# Side-chain chemistry of a minibinder against a protein arginine phosphatase

An enzyme that handles a charged substrate presents a binder with a mixed surface. Nonpolar groups offer something to bury, but the polar groups among them give up water at a cost and need suitable partners in return. This problem was examined for a low molecular weight protein arginine phosphatase from a Clostridia bacterium.

Target sequence: MKRILIVCTGNTCRSPMAGALAAKLAGEEFGREVEIKTAGIAAFPGAPASPQAVTVMEEKGLDLAEHAAQPVSLELVEWAELILTMTAGHKQVMLGQFPQAGQKLFTLGEYAGNPAPQEIPDPFGGTVEDYRRTAQVLEEALRGVLAVLSKEN

Starting binder sequence: SSLDDFIREFLEKFEYYFLNFLRRNGGSDDSDSDDDDDDDDDDEIFEEFLRQFLRFLRFLRNQ

Predicted complex (target, then binder):
């Protein structure tokens, strides 16, 4: 079971949705189990997922109501076999803070091998529709990631 | 740049949570109010967030 850490800025919008979507897609579309943790580079500990993220995930049958934000820590970085970020900026900050993690640290698009990798837009401060759009982008990127992971076995 | 985009994201979220912290713990609240139960937990949470912020500022200085 692959240990995957998914990182965004605050761990209240993109990474909570990404974690839920990845677990669903791995089981349903790829027939595998993954162990997923999420964290934020600038997380307010204990913060709930944004209401819009809860709503959009609920529409997909996924429950974020119990999510509590956590900061990226050395423990999480060491636990992870793969670290996935939403943007190149996240990756750059993560490399600066945890240079030892460089070989397992990728943006979603990089890991998926997309010819023109898309960064995941930040819906923070936006509407439910903005979050739906971001969830759609996440879903596509995560399918690419899981396809690569499936070939490693 | 991707780092400029992240700095904007970081500052936006910092402002949001910091202003919420000030509003709850000092801004518009009556500080002579009776309920202290949550203050120690909030200080700890905010202190951890400040550590994350200071770590990020050091990264910016060293880039």

None of these binders was made or assayed, and all structures and binding effects are computed predictions. The starting design, a 63-residue minibinder with two helices joined by an acidic linker, could not be placed on the target with confidence. Each round altered the best binder so far, called the baseline, and only improvements were carried forward.

## Round 1. Position 9

The first substitution took glutamate 9 to aspartate in the binder's first helix, where no contacts could yet be assigned. By the model, the variant was less likely to bind. Its placement remained uncertain, so contacts could not explain the cost of shortening the acid.

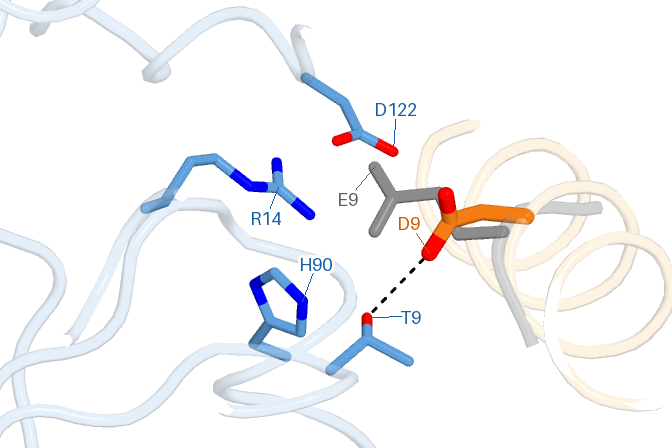
Glutamate 9 to aspartate with target Thr9, Arg14, His90 and Asp122, showing the old side chain in gray, the new in orange and the target's residues in blue. Here and below, any dashes link polar atoms that lie close in one sampled model; only those that persist from model to model count as bonds in the text.

## Round 2. Position 46

In the second helix, phenylalanine 46 to glycine removed a ring with no established partner. The modelled likelihood of binding was essentially unchanged. The variant also lacked a reliable position on the target, and the starting design remained the baseline.

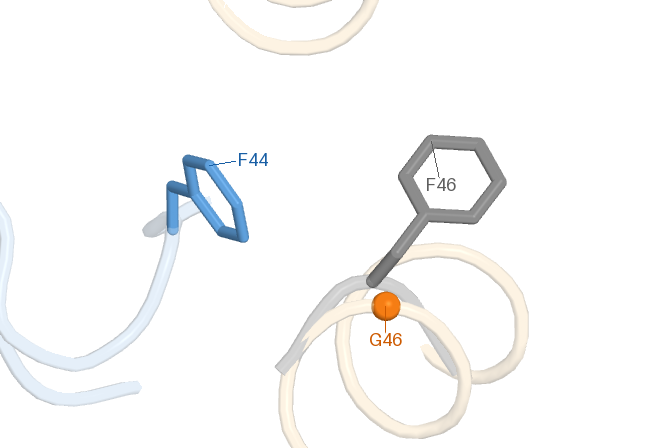
Phenylalanine 46 to glycine, with target Phe44.

## Round 3. Position 56

Phenylalanine 56 to tyrosine added a hydroxyl to another second-helix ring whose contacts were unknown. The model judged this binder less likely to bind. No dependable arrangement emerged to show why.

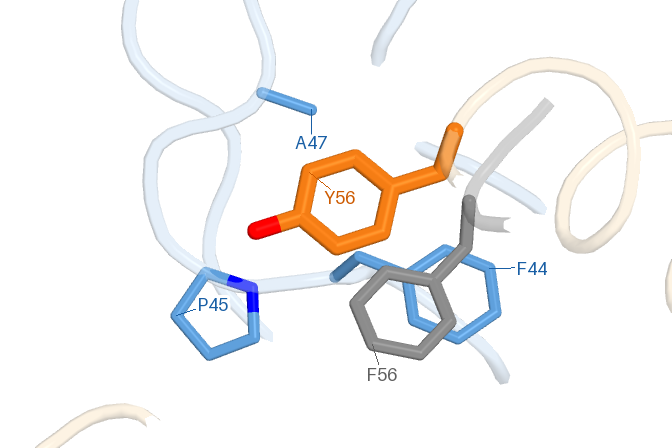
Phenylalanine 56 to tyrosine, with the old binder laid onto the new pose near target Phe44, Pro45 and Ala47.

## Round 4. Positions 56 and 59

Two second-helix substitutions came together, phenylalanine 56 to leucine and phenylalanine 59 to tryptophan, neither original ring having a defined partner. The pair made binding more likely, by the model, and became the baseline.

The binder now had a credible placement, with Leu56 against target Ile41 and Trp59 over target Val93 and Gly96. A broad indole plausibly suited the flat helical surface left by a glycine, but neither substitution could be credited alone.

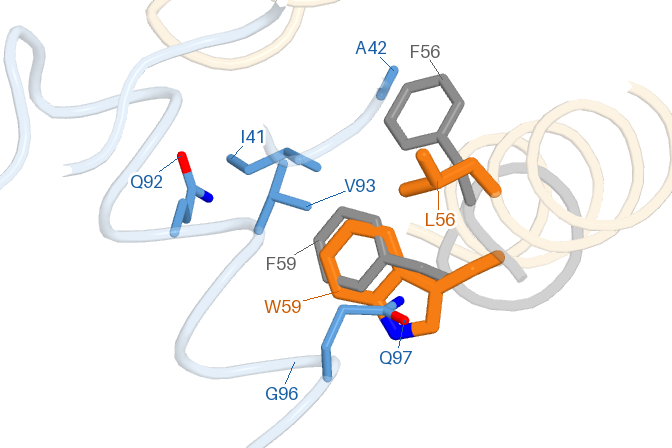
Phenylalanine 56 to leucine and phenylalanine 59 to tryptophan, with target Ile41, Val93 and Gly96.

## Round 5. Position 6

Phenylalanine 6 to tyrosine altered a first-helix ring that nestled among target Ile41, Gly89, His90 and Val93. The variant was far less likely to bind in the model, which could no longer place it confidently. This largely nonpolar pocket may have offered a hydroxyl neither room nor a partner.

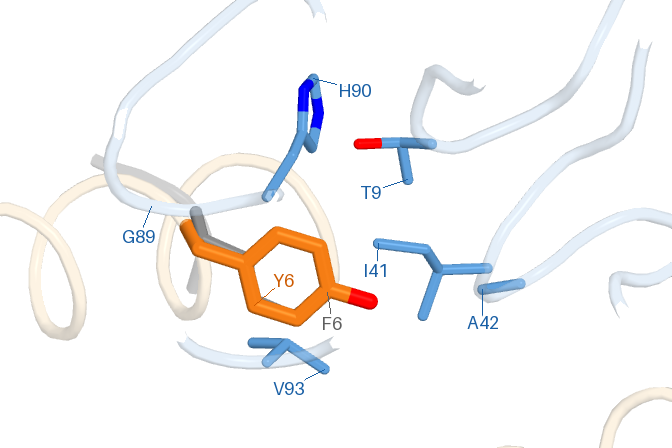
Phenylalanine 6 to tyrosine, with target Ile41, Gly89, His90 and Val93.

## Round 6. Position 38

Aspartate 38 to arginine reversed a charge in the second helix, at a position with no persistent target contact. Binding was predicted to be about as likely as before, and the baseline stood. Arg38 found no lasting partner either, probably making its charge unimportant. Elsewhere, binder Phe46 met target Phe44 without evident benefit.

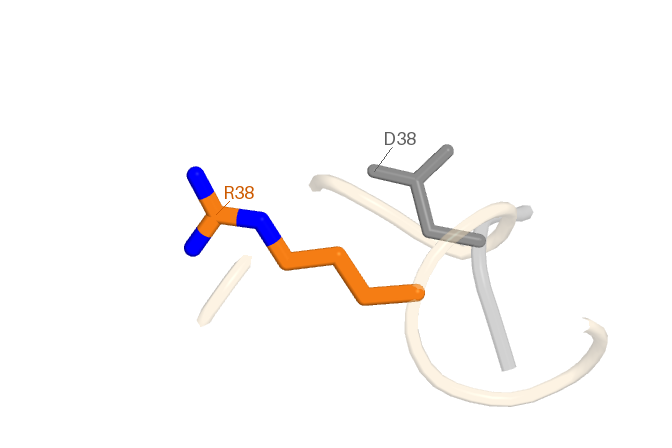
Aspartate 38 to arginine, with the old binder laid onto the new pose and no target residue close enough to draw.

## Round 7. Position 6

Phenylalanine 6 to valine put a small branched group in place of the ring lying against target Ile41, Gly89, His90 and Val93. By the model, binding became less likely, and the placement turned uncertain. Valine probably underfilled the pocket and favored the helix less. Together with tyrosine, it suggested that both size and nonpolar character mattered.

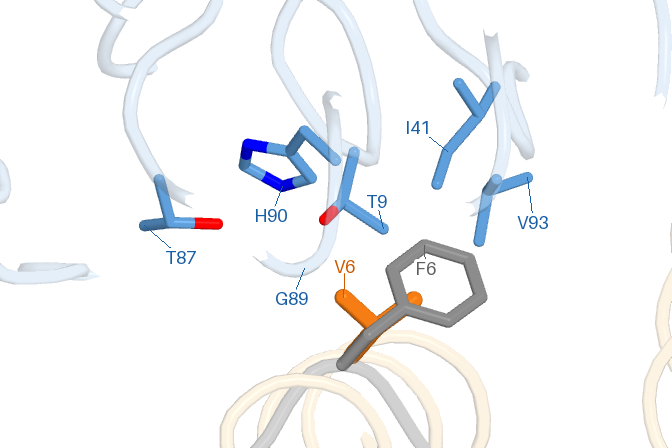
Phenylalanine 6 to valine, with target Ile41, Gly89, His90 and Val93.

## Round 8. Position 3

Near the start of the first helix, leucine 3 to asparagine replaced a side chain resting on target Gln92. The model found the result much less likely to bind and gave it no reliable position. Although glutamine ends in an amide, its methylene groups can support nonpolar packing, which the shorter, polar asparagine presumably could not supply.

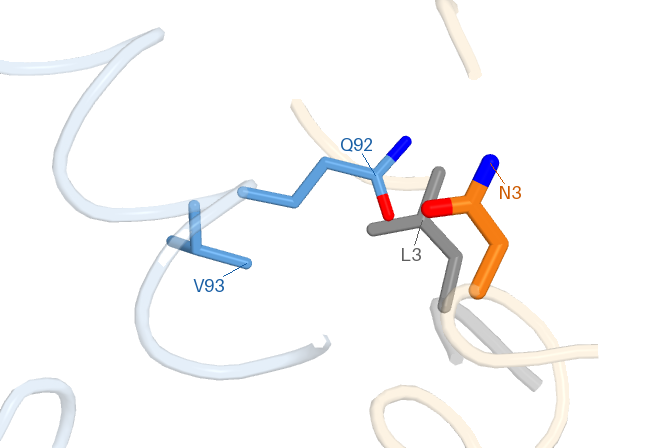
Leucine 3 to asparagine, with the variant laid onto the earlier design's pose beside target Gln92 and Val93.

## Round 9. Position 9

Glutamate 9 to lysine reversed the charge of a well-connected residue. In the baseline, Glu9 hydrogen-bonded to target Thr9 and His90 and formed a salt bridge with target Arg14, while lying against the similarly charged target Asp122.

The modelled likelihood of binding fell sharply, and the defined placement was lost. Lysine could not accept those hydrogen bonds and would repel Arg14, which apparently outweighed any attraction to Asp122.

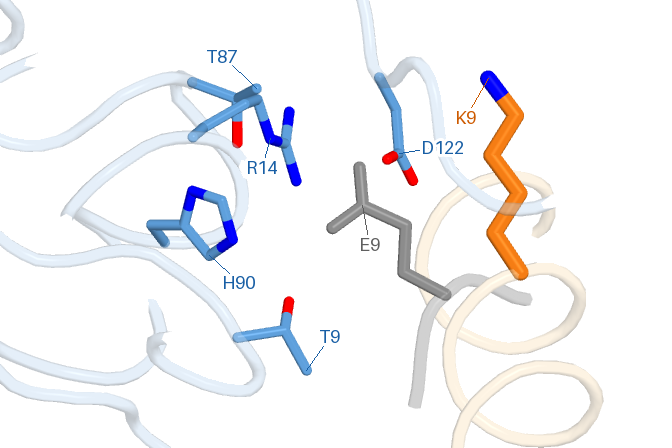
Glutamate 9 to lysine, with target Thr9, Arg14, His90 and Asp122.

## Round 10. Position 2

Serine 2 to proline changed the beginning of the first helix, where the serine touched target Ala88. This variant was more likely to bind, by the model, and became the baseline. Pro2 kept the same partner, so no new contact explained the gain. Proline is well tolerated in a helix's first turn, and may have stiffened it while offering the alanine a less polar surface.

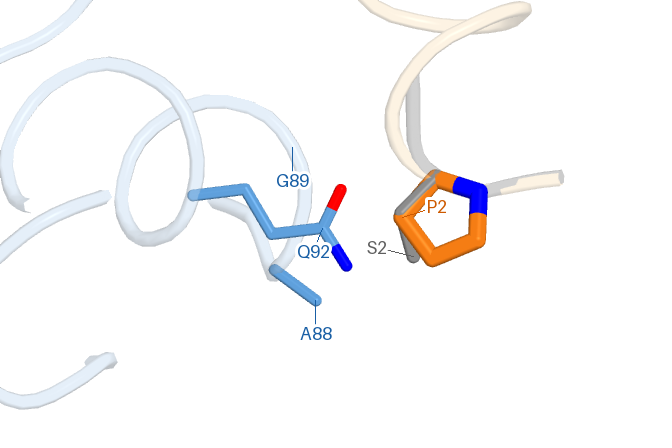
Serine 2 to proline, with target Ala88, Gly89 and Gln92.

## Round 11. Position 6

Phenylalanine 6 to tyrosine was repeated on the new baseline, where the ring touched target Thr9 as well as Ile41, Gly89, His90 and Val93. The model again rated the variant less likely to bind.

This time the binder stayed in place, and Tyr6 kept every partner except Thr9. However, binder Glu9 lost both hydrogen bonds, and binder Tyr17 left target Phe44. New contacts from binder Glu44 and Glu48 to target Phe44, and from binder Gln52 to target Ala42, did not compensate. The hydroxyl seemed to disturb the polar network beside the pocket.

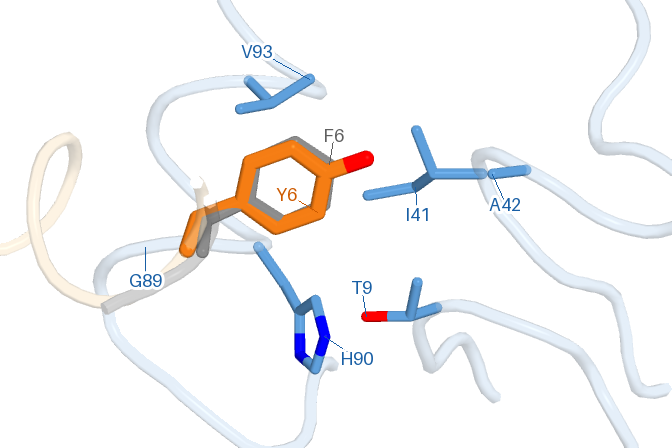
Phenylalanine 6 to tyrosine, with target Thr9, Ile41, His90 and Val93.

## Round 12. Position 9

Glutamate 9 to tyrosine exchanged the acid linking target Thr9, His90 and Arg14 for a neutral ring. Binding became far less likely in the model, and no trustworthy arrangement remained. With aspartate and lysine also disfavored, the position appeared to need both negative charge and glutamate's reach, although aspartate had been tried only before the binder had a defined placement.

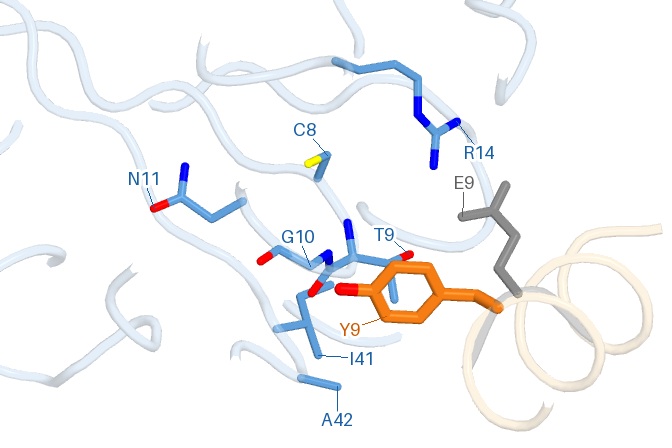
Glutamate 9 to tyrosine, with the variant laid onto the earlier design's pose near target Cys8, Thr9, Gly10 and Arg14.

## Round 13. Position 59

Tryptophan 59 to leucine shrank the side chain covering target Val93 and Gly96. The resulting binder was much less likely to bind, by the model, and could not be positioned reliably. Leucine probably covered too little of this shallow patch. The result supported a role for Trp59 in round 4, without showing what Leu56 had contributed.

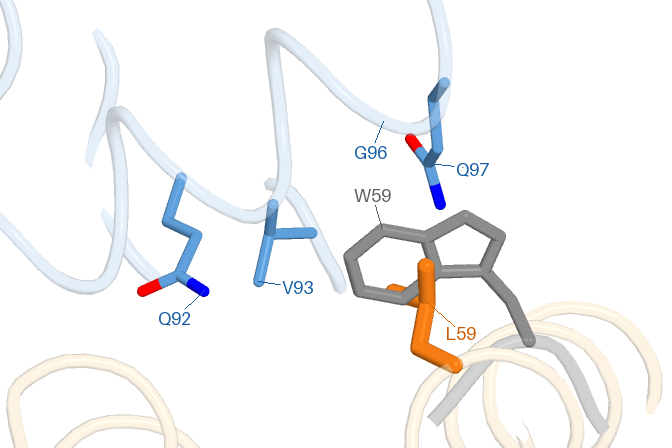
Tryptophan 59 to leucine, with target Val93, Gly96 and Gln97.

## Round 14. Positions 34 and 55

This round combined aspartate 34 to leucine in the linker with arginine 55 to asparagine in the second helix. Neither original residue touched the target consistently. The predicted chance of binding stayed about level, and the pair was not retained. The replacements were equally unengaged, consistent with both positions contributing little on this baseline.

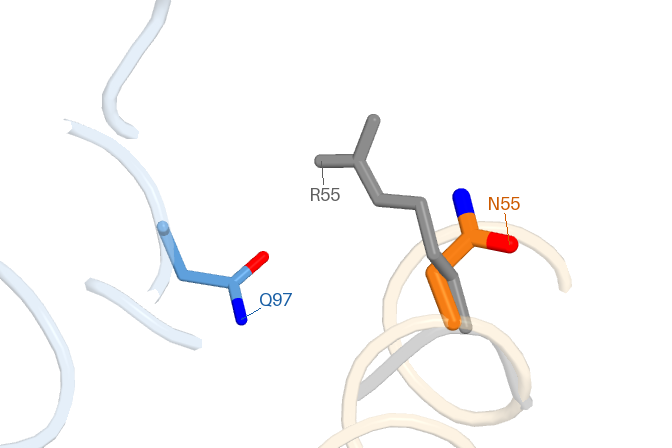
Arginine 55 to asparagine, with target Gln97.

## Round 15. Position 13

Lysine 13 to asparagine altered a first-helix residue that lay against target Thr9 and Phe124 and formed a salt bridge with target Asp122, but also approached the positive target Arg14. By the model, the variant was more likely to bind, and it became the baseline.

Asn13 kept the Thr9 contact and hydrogen-bonded to the backbone of target Ala42. That bond and relief from repulsion plausibly outweighed the lost salt bridge and Phe124 contact. Binder Phe6 also ceased to touch target Thr9.

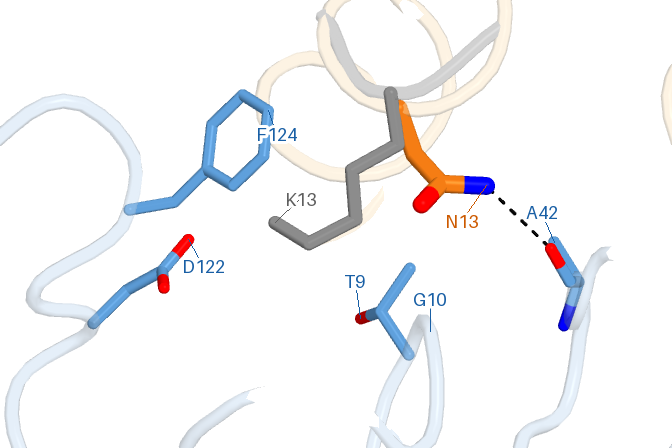
Lysine 13 to asparagine, with target Thr9, Ala42, Asp122 and Phe124.

## Round 16. Position 52

Glutamine 52 to glutamate introduced a charge where the second helix only grazed target Ala43 and Pro71. The model made this variant far less likely to bind and no longer settled on a placement. Such light contacts did not explain so large an effect, though desolvating a carboxylate beside nonpolar residues may have been costly.

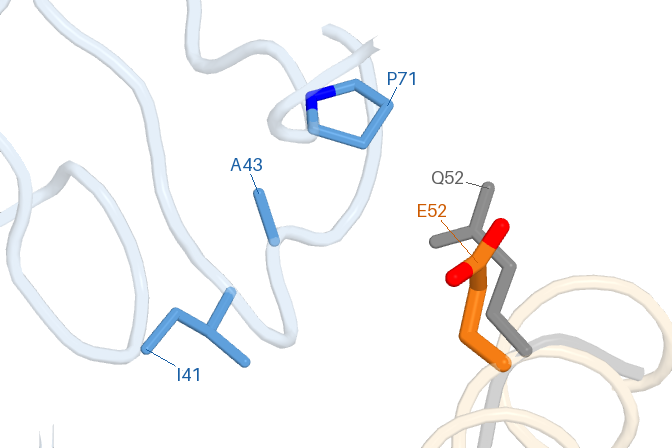
Glutamine 52 to glutamate, with the variant laid onto the earlier design's pose near target Ile41, Ala43 and Pro71.

## Round 17. Position 12

Glutamate 12 to glutamine neutralized a first-helix residue that rested on target Phe124, close to the negative target Asp122. Binding became more likely, by the model, and the substitution was carried forward.

Gln12 preserved the packing without the opposing like charges, the probable source of the gain. In the second helix, binder Arg55 acquired a hydrogen bond to target Gln97 and binder Leu56 touched target Val93, which may also have helped.

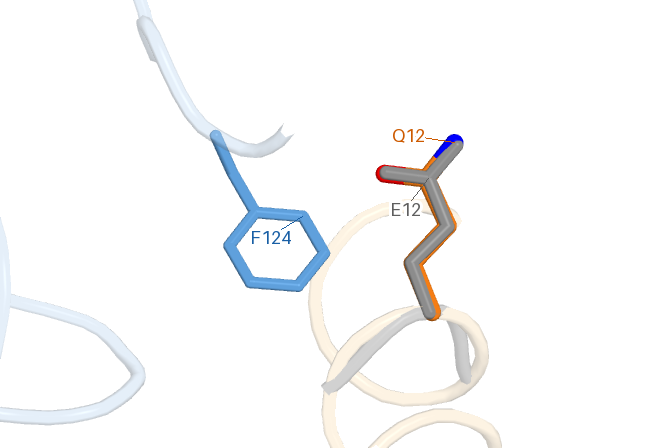
Glutamate 12 to glutamine, with target Phe124.

## Round 18. Position 45

Isoleucine 45 to threonine placed a smaller, more polar group where the second helix met target Phe44. The variant was about as likely to bind in the model, so the baseline was kept. Thr45 touched both Phe44 and Pro45 of the target, while binder Arg55 lost its bond to target Gln97. Either branched side chain seemed adequate here.

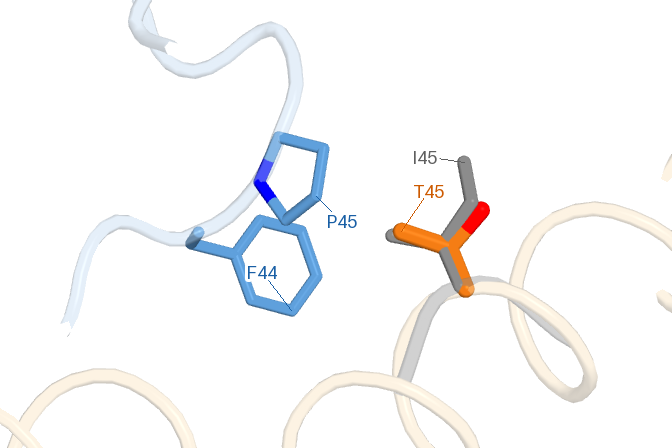
Isoleucine 45 to threonine, with target Phe44 and Pro45.

## Round 19. Position 15

Glutamate 15 to arginine reversed a first-helix charge that had no regular target partner. The model rated the variant less likely to bind, and it was set aside.

Arg15 made no sustained contact either. Binder Asn13 left target Thr9, binder Arg55 lost its bond to target Gln97, and binder Leu56 shifted from target Val93 to Ile41. The effect was presumably indirect, since the position's own contacts offered no explanation.

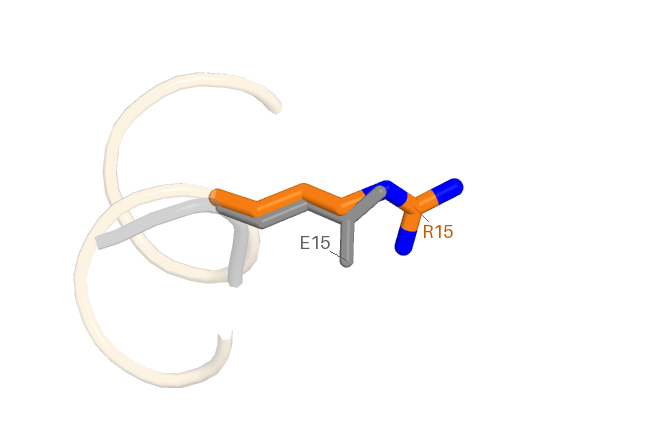
Glutamate 15 to arginine, with no target residue close enough to draw.

## The resulting design and the demands of the site

The best design was that of round 17, carrying Pro2, Gln12, Asn13, Leu56 and Trp59. By the model, it was far more likely to bind than the starting design, and its interface was predicted with confidence.

Final binder sequence: SPLDDFIREFLQNFEYYFLNFLRRNGGSDDSDSDDDDDDDDDDEIFEEFLRQFLRLLRWLRNQ

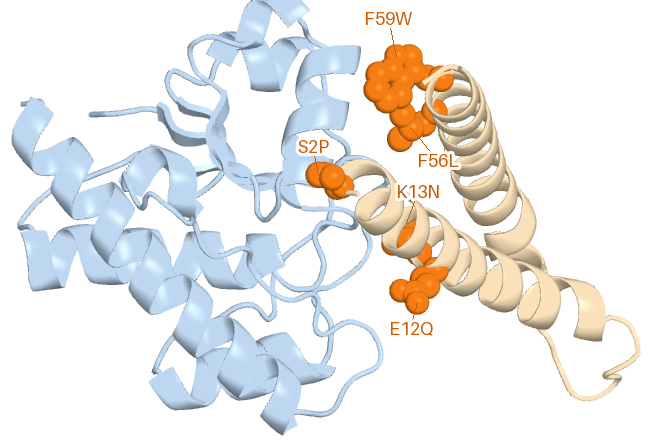
The whole final complex, with the target in pale blue, the binder in pale orange and the side chains that differ from the start as orange spheres.

The predictions favored two aromatic anchors on the binder: phenylalanine at 6, among target Ile41, Gly89, His90 and Val93, and tryptophan at 59, over target Val93 and Gly96. Leucine at 3 against target Gln92 and proline at 2 against target Ala88 supported them. The polar anchor was glutamate at 9, engaging target Thr9, Arg14 and His90. Nearby, where target Arg14 and Asp122 presented opposite charges, neutral amides were preferred at binder positions 12 and 13. Binder Tyr17, Ile45, Phe46 and Phe49 gathered around target Phe44, and binder Tyr16 met target Phe124, although these contacts were little tested.

The predictions argued against a hydroxyl-bearing ring or a small side chain at 6, a short polar residue at 3, shrinking 59 to leucine, and every replacement tried at 9. They also disfavored glutamate at 52 and arginine at 15, so even positions with little or no target contact could not be assumed to tolerate a change of charge.